# Design review: a minibinder against a Lotus japonicus Agenet domain protein

The target was the AGENET DOMAIN (AGD)-CONTAINING P1-like protein of Lotus japonicus, or possibly one domain of it.

Target sequence: MEVPPPPPQMEVPPPPVIYNIGDQVEVIGHEDGFFDSYFEATVVSLLDGGRYWVEYETLVEDDETGIPLKEAILPTNLRPAPPRVNVRGEYKLDQMVNVFYNDGWWYGRVNGKILGYHAKGYTVHFSTYNETLPFHCSCMRVHHDFIDGEWHRV

Starting binder, 79 residues: DIEAMMAALREALDESSTPEEANERFIQIIERFAEEAENRRDRRDLRRLRRYFQDNPDLSFFSLWFIAARFLRRMLRRQ

Predicted complex (target, then binder):
């Protein structure tokens, strides 16, 4: 009969990121169909259990009414609006980007530049579906990670 | 059951060689669940989704999955 060892002393966890009513945030995709996505939202209130009630900027409850979708989101699935980086539509091969598509921002990697008279477009590879699609640079932004309250450009 | 439908759609997506094939399978699966829906609102909403895929045969795998997932999650929230 073995006596289990005592549990290790738990470290005090870092304080969670705190959001205020009216903050512009992004919901970090955390369910099937939404991995690698960021959807813009506004904080409406704090709910029980530390979740935030958010109102989406683009997602709606019903396409016919157009009423903005609201959802209870854990702070681990939120981030602030990311820094704006002006690259003047210039992106490099294999650069990590977000593409605005289907009402949200989606992580991908630049696959190539679309050549032509009006060229400010890129093909972007999305690993989720092993799929490469074309986008105009106006739909693109530099990818950032938000880790432990800090922005990291990757 | 919405979760069962999501699983069936995911399987159809994974098994299809082309987005066009996946779209046709999505149409069939959605209609199957619409026929068995317990209430009129869900049946109507599912048939609206089916019609959307019928009207948009050139969707990418990415768009097929996202549009379906977004729609079905919206239906889950009403329960």
């Amino acid at each position: 009969m073995e006596v289990p060892p005592p549990p290790p002393q738990m470290e005090v966890p870092p304080p969670p990121v705190i959001y205020n009513i009216g903050d512009q945030v992004e919901v970090i995709g955390h369910e099937d169909g939404f991995f690698d996505s960021y959807f813009e939202a506004t904080v409406v209130s704090l709910l029980d259990g530390g979740r935030y009630w958010v109102e989406y900027e683009t997602l709606v409850e019903d396409d016919e009414t157009g009423i903005p979708l609201k959802e209870a989101i854990l702070p681990t699935n939120l981030r602030p609006a990311p820094p704006r980086v002006n690259v003047r539509g210039e992106y490099k091969l294999d650069q990590m980007v977000n593409v605005f598509y289907n009402d949200g921002w989606w992580y991908g990697r630049v696959n190539g530049k679309i050549l032509g008279y009006h060229a400010k477009g890129y093909t972007v590879h999305f690993s989720t579906y092993n799929e490469t699609l074309p986008f105009h640079c106006s739909c693109m932004r530099v990818h950032h990670d938000f880790i432990d309250g800090e922005w990291h450009r990757v | 059951d919405i979760e069962a439908m999501m699983a069936a759609l995911r399987e159809a997506l994974d098994e299809s060689s082309t987005p066009e094939e996946a779209n046709e399978r999505f149409i069939q699966i959605i209609e199957r669940f619409a026929e068995e829906a317990e209430n009129r609102r869900d049946r109507r909403d599912l048939r609206r989704l089916r019609r959307y895929f019928q009207d948009n045969p050139d969707l990418s795998f990415f768009s097929l999955w996202f549009i379906a997932a977004r729609f079905l999650r919206r239906m889950l929230r009403r329960q």

The target's site combined an aromatic cluster (Phe34, Phe39, Tyr101, Trp106, Phe126 and Tyr129) with acidic loops carrying Glu31, Asp32, Glu61, Asp63, Glu64 and Asp103. The binder met it mainly through its fourth helix.

All structures and effects came from comparing computed models, not from measurements. Each round mutated the working design, meaning the best binder up to that point.

## Phenylalanine 62 to serine and phenylalanine 66 to leucine

This pair sent predicted binding far down. Phe62 had rested against the target's Tyr101, Trp106, Phe126 and Tyr129, and Phe66 against its Phe34, Phe39, Asn102 and Trp106. The variant could not be placed reliably. Lost packing was the likely cause, though neither mutation was isolated, and both were dropped.

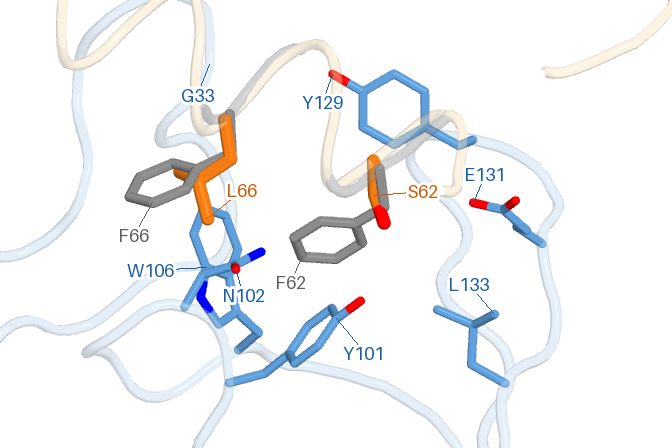
Phenylalanine 62 to serine and phenylalanine 66 to leucine on the earlier pose, with old side chains gray, new ones orange and target residues, including Tyr101 and Trp106, blue. Here and below, any dashes link polar atoms that lie close in one sampled model; only those that persist from model to model count as bonds in the text.

## Phenylalanine 66 to tyrosine

With phenylalanine 66 to tyrosine, predicted affinity rose sharply. The ring kept its neighbors and added packing and a hydrogen bond with the target's Asp103. The hydroxyl apparently suited a spot where aromatic surface met a polar rim. This became the working design.

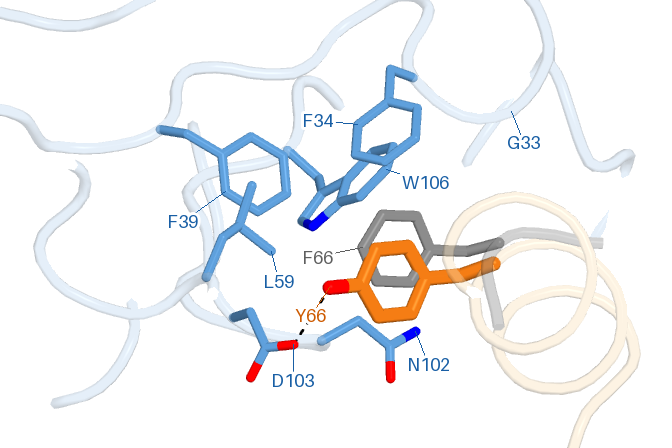
Phenylalanine 66 to tyrosine among the target's Phe34, Phe39, Asp103 and Trp106.

## Arginine 73 to alanine

The arginine 73 to alanine variant showed reduced binding in the model. Arg73 had lain against the target's Glu31, Asp32 and Phe34, forming a salt bridge to Glu31 and a hydrogen bond to the Asp32 backbone. Alanine held none of these, which probably explained the loss, and arginine stayed.

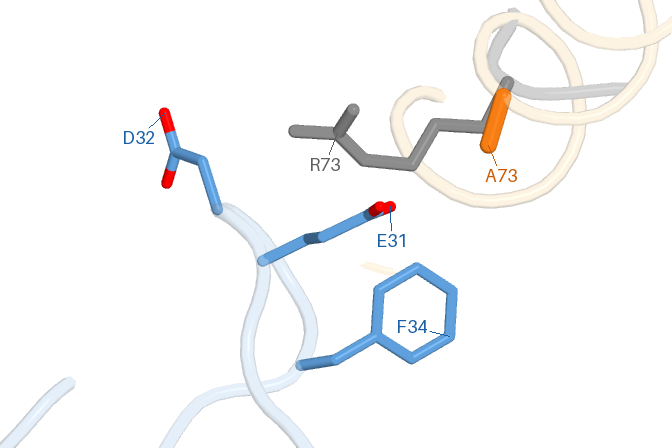
Arginine 73 to alanine beside the target's Glu31, Asp32 and Phe34.

## Phenylalanine 61 to leucine and phenylalanine 62 to glutamine

As I saw it, this pair was a large loss for predicted binding. Both phenylalanines had made backbone hydrogen bonds to the target's Glu131, and the variant had no dependable pose. Polar glutamine in the aromatic cluster was a plausible culprit, but leucine could have contributed. Neither was kept.

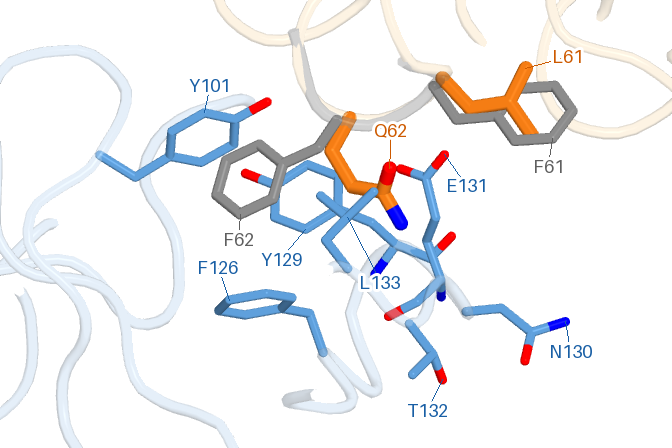
Phenylalanine 61 to leucine and phenylalanine 62 to glutamine on the earlier pose, near the target's Tyr129 and Glu131.

## Alanine 69 to glycine

A note on alanine 69 to glycine: computed binding went down steeply. Alanine had only grazed the target's Asp32 and Gly33, and glycine's contacts were similarly faint, although binder Arg73 stopped packing against target Asp32. That seemed too little to explain the drop, so glycine's flexibility may have weakened the helix. Alanine stayed.

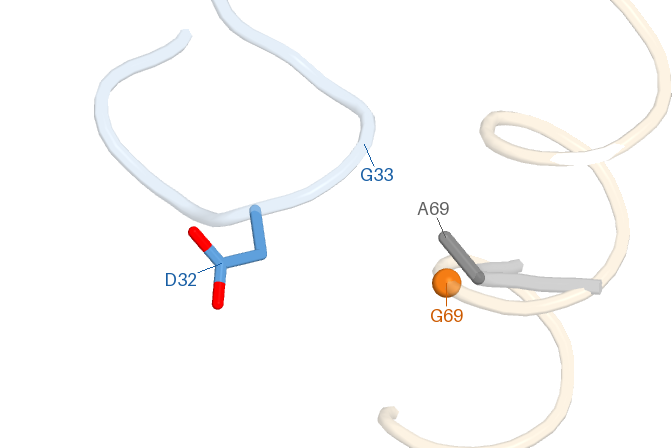
Alanine 69 to glycine opposite the target's Asp32 and Gly33.

## Phenylalanine 61 to histidine and tryptophan 65 to histidine

With these two histidines, expected affinity fell. His61 kept the backbone bond to the target's Glu131 but lost the packing there. His65 stayed against target Gly33 and traded contact with Tyr129 for a hydrogen bond to Asp32. Binder Ser60 and Phe62 also left target Leu133, and Ser60 lost its bond to target Tyr101. The smaller rings may together have loosened this end of the helix, and were discarded.

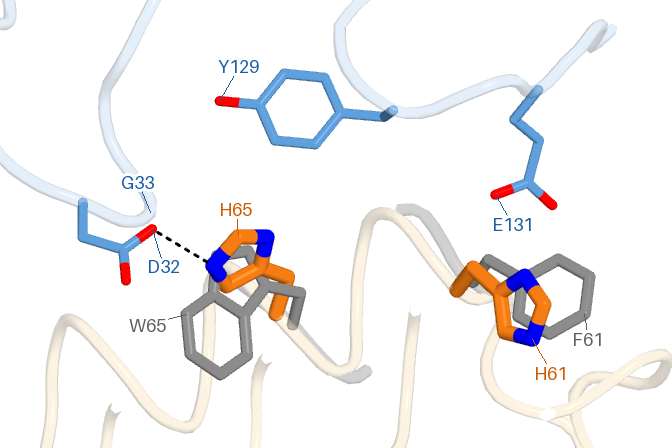
Phenylalanine 61 and tryptophan 65 to histidine, with the target's Asp32, Gly33, Tyr129 and Glu131.

## Arginine 73 to proline

The arginine 73 to proline variant showed greatly reduced predicted binding and was set aside. No trustworthy pose emerged. Proline removed the charge facing the target's Glu31 and probably also distorted the helix, which would explain a larger loss than alanine's.

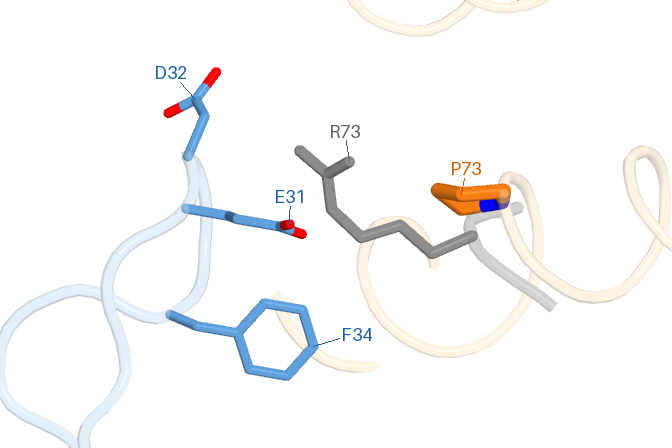
Arginine 73 to proline near the target's Glu31, Asp32 and Phe34.

## Asparagine 39 to arginine

To my eye, asparagine 39 to arginine was a non-event for modelled binding. Neither residue engaged the target steadily from this binder loop. Binder Arg73 lost its packing against target Asp32 at no evident cost. The working design was unchanged.

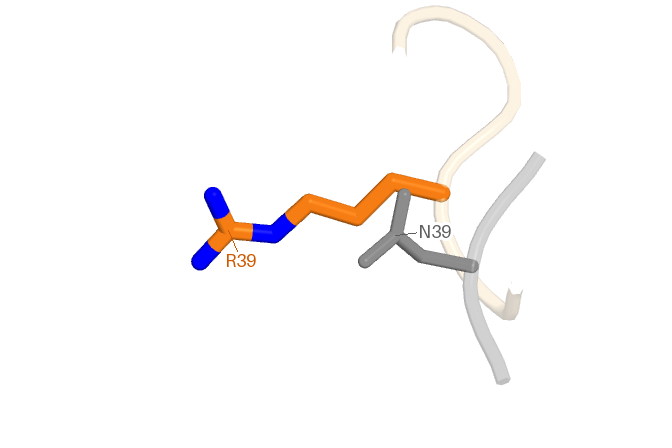
Asparagine 39 to arginine, with no target residue near enough to draw.

## Tyrosine 66 to histidine

After tyrosine 66 to histidine, predicted binding stayed about level. Histidine lost the target's Asp103 but kept the other packing and hydrogen-bonded to its Gly33 backbone. Binder Trp65, Arg70 and Arg74 gained hydrogen bonds to target Asp32 and the backbones of Asn102 and Val60, respectively. Another ring able to hydrogen-bond thus seemed an adequate substitute, but Tyr66 was retained.

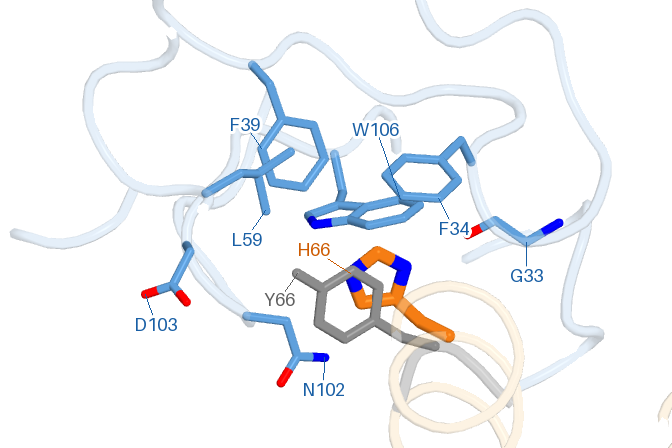
Tyrosine 66 to histidine among the target's Gly33, Phe34, Asp103 and Trp106.

## Tyrosine 66 to methionine

With tyrosine 66 to methionine, computed affinity fell a long way. The pose shifted, and Met66 left the target's Phe34, Phe39 and Asp103 to lie against its Tyr101, Trp106 and Tyr129. Binder Phe62 lost target Trp106, and new contacts elsewhere did not compensate. A flat ring was apparently needed to seat the helix, so tyrosine stayed.

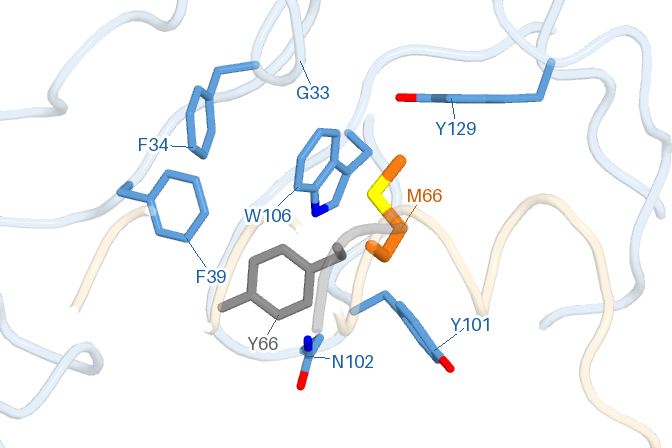
Tyrosine 66 to methionine with the target's Phe34, Tyr101, Trp106 and Tyr129.

## Arginine 48 to lysine and arginine 73 to glutamine

This double variant showed weaker predicted binding and was not kept. Lys48, on the third helix, preserved the salt bridge to the target's Glu64 but not the packing. Gln73 still touched target Glu31 and bonded to the Asp32 backbone, but could form no salt bridge. Given the alanine result, the lost charge at 73 was a plausible cause, though not isolated here.

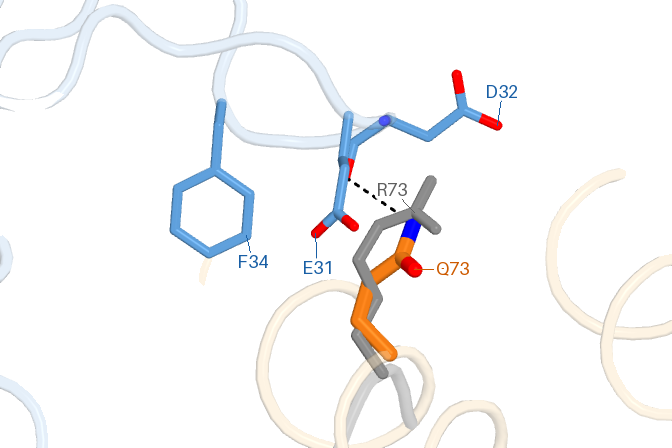
Arginine 73 to glutamine beside the target's Glu31, Asp32 and Phe34.

## Arginine 70 to aspartate

I read arginine 70 to aspartate as a heavy loss for predicted binding. Arg70 had leaned on the target's Leu59 and paired with its Asp103, whereas the variant found no reliable placement. Reversing the charge presumably turned attraction into repulsion. Arginine remained.

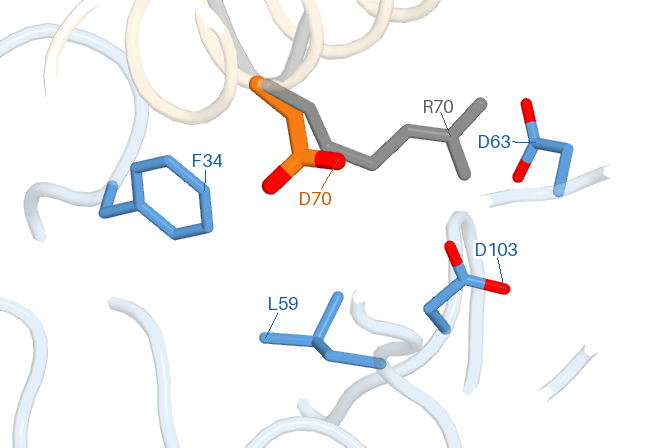
Arginine 70 to aspartate on the earlier pose, near the target's Leu59, Asp63 and Asp103.

## Phenylalanine 62 to tyrosine and arginine 73 to glutamate

A note on this pair: modelled binding went far down, leaving no credible pose. A hydroxyl at 62 may have crowded the target's aromatic cluster, and glutamate may have repelled its Glu31 and Asp32. The effects could not be separated, and both mutations were dropped.

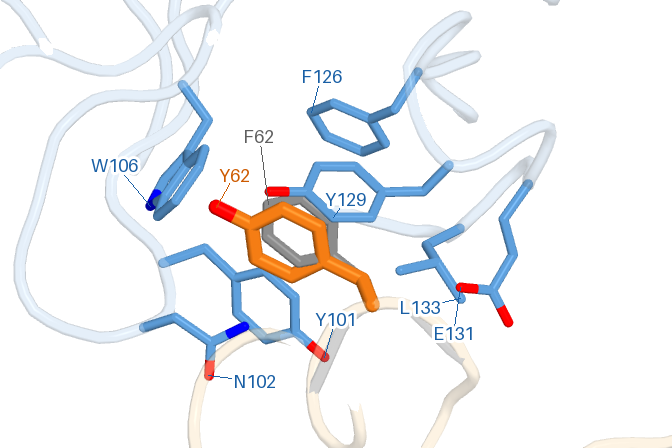
Phenylalanine 62 to tyrosine on the earlier pose, among the target's Tyr101, Trp106, Phe126 and Tyr129.

## Arginine 78 to tyrosine

With arginine 78 to tyrosine, predicted affinity declined. Near the binder's end, arginine had only brushed the target's Glu61 and Asp62, while tyrosine gained a hydrogen bond to Glu61. The contacts did not explain the loss, though weaker long-range attraction to the acidic loop might. Arginine was kept.

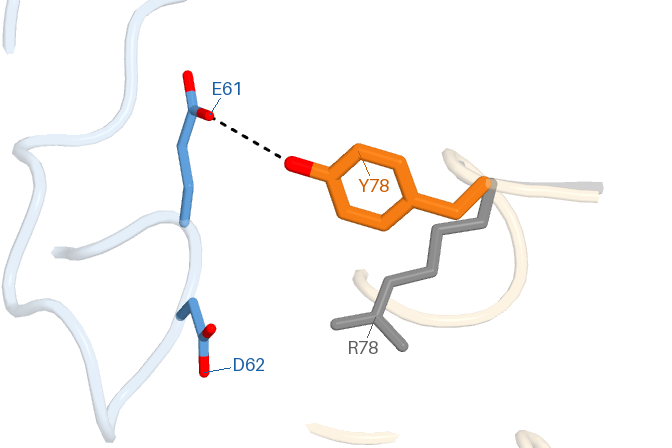
Arginine 78 to tyrosine beside the target's Glu61 and Asp62.

## Arginine 48 to methionine

The arginine 48 to methionine variant showed essentially unchanged binding in the model. The salt bridge and packing with the target's Glu64 disappeared, suggesting that this outlying pair contributed little. The mutation was not carried forward.

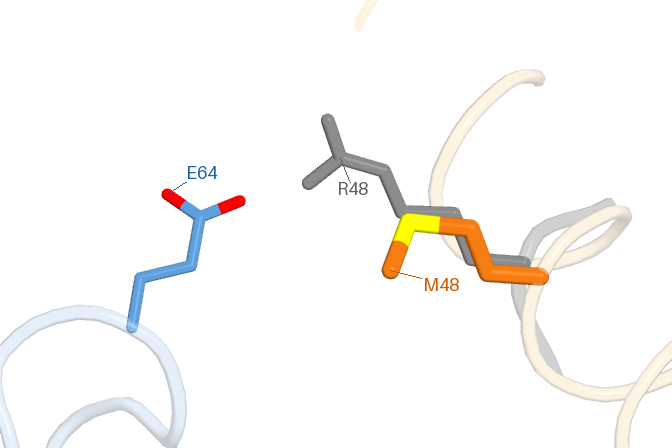
Arginine 48 to methionine near the target's Glu64.

## Alanine 69 to glutamate

In my view, alanine 69 to glutamate was a major loss for expected binding. Alanine had sat just off the target's Asp32 and Gly33, and the variant could not be positioned with confidence. Repulsion from that acidic loop was a likely reason. The working design stood.

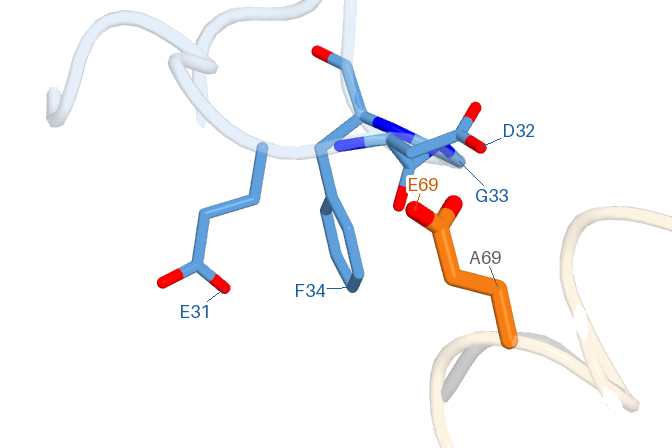
Alanine 69 to glutamate on the earlier pose, facing the target's Glu31, Asp32 and Gly33.

## Phenylalanine 62 to leucine and alanine 69 to methionine

For this pair, predicted binding went up. Leu62 kept the target's aromatic partners and the backbone bond to its Glu131, losing Leu133 and gaining Asn102. Met69 settled against target Asp32 and Gly33, which alanine had scarcely reached. Leucine may have preserved the hydrophobic fit while methionine filled a gap, but neither was tested alone. Both entered the working design.

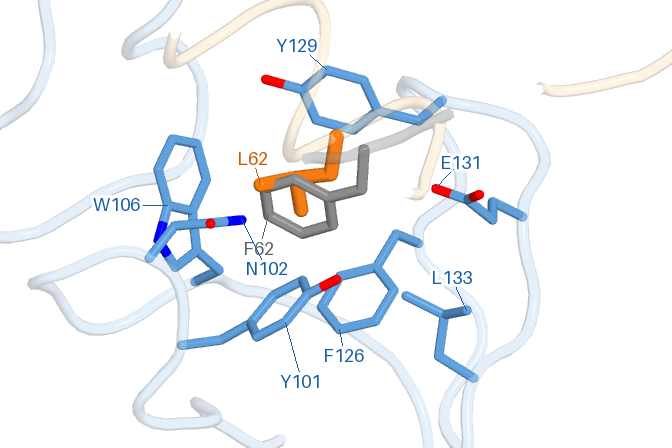
Phenylalanine 62 to leucine among the target's Tyr101, Asn102, Trp106, Phe126 and Tyr129.

## The final design and what the target favored

The best design overall carried phenylalanine 62 to leucine, phenylalanine 66 to tyrosine and alanine 69 to methionine. It was predicted to bind far better than the start, with a confidently modelled interface.

Final sequence: DIEAMMAALREALDESSTPEEANERFIQIIERFAEEAENRRDRRDLRRLRRYFQDNPDLSFLSLWYIAMRFLRRMLRRQ

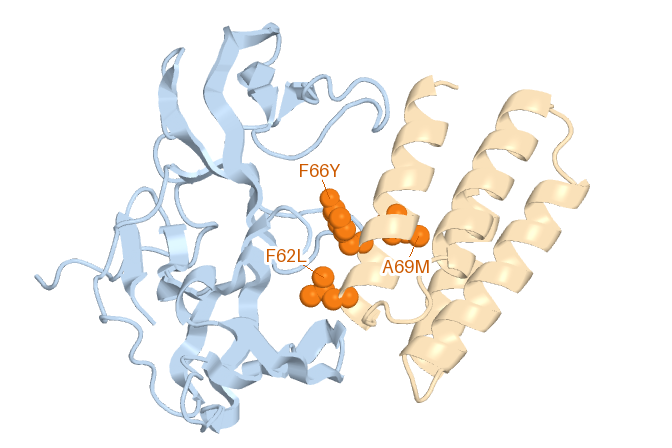
The final complex, with the target pale blue, the binder pale orange and side chains changed from the start as orange spheres.

The predictions favored an intact fourth helix that set binder positions 62 and 66 into the target's aromatic cluster. Position 66 did best with a hydrogen-bonding ring, tyrosine or histidine, and poorly with methionine. Position 62 accepted nonpolar phenylalanine or leucine, while more polar replacements, tested only in pairs, accompanied large losses. Nearby, binder Phe61 and Trp65 were jointly preferred over histidines, and Ser60 and Ser63, never varied, hydrogen-bonded to target Tyr101.

Toward the target's acidic loops, the models favored arginine at binder positions 70, 73 and 78, while the charge at 48 was dispensable. Position 69 suited an uncharged, helix-forming residue such as alanine or, alongside Leu62, methionine. The predictions argued against acidic side chains facing those loops, and against glycine or proline within the binding helix.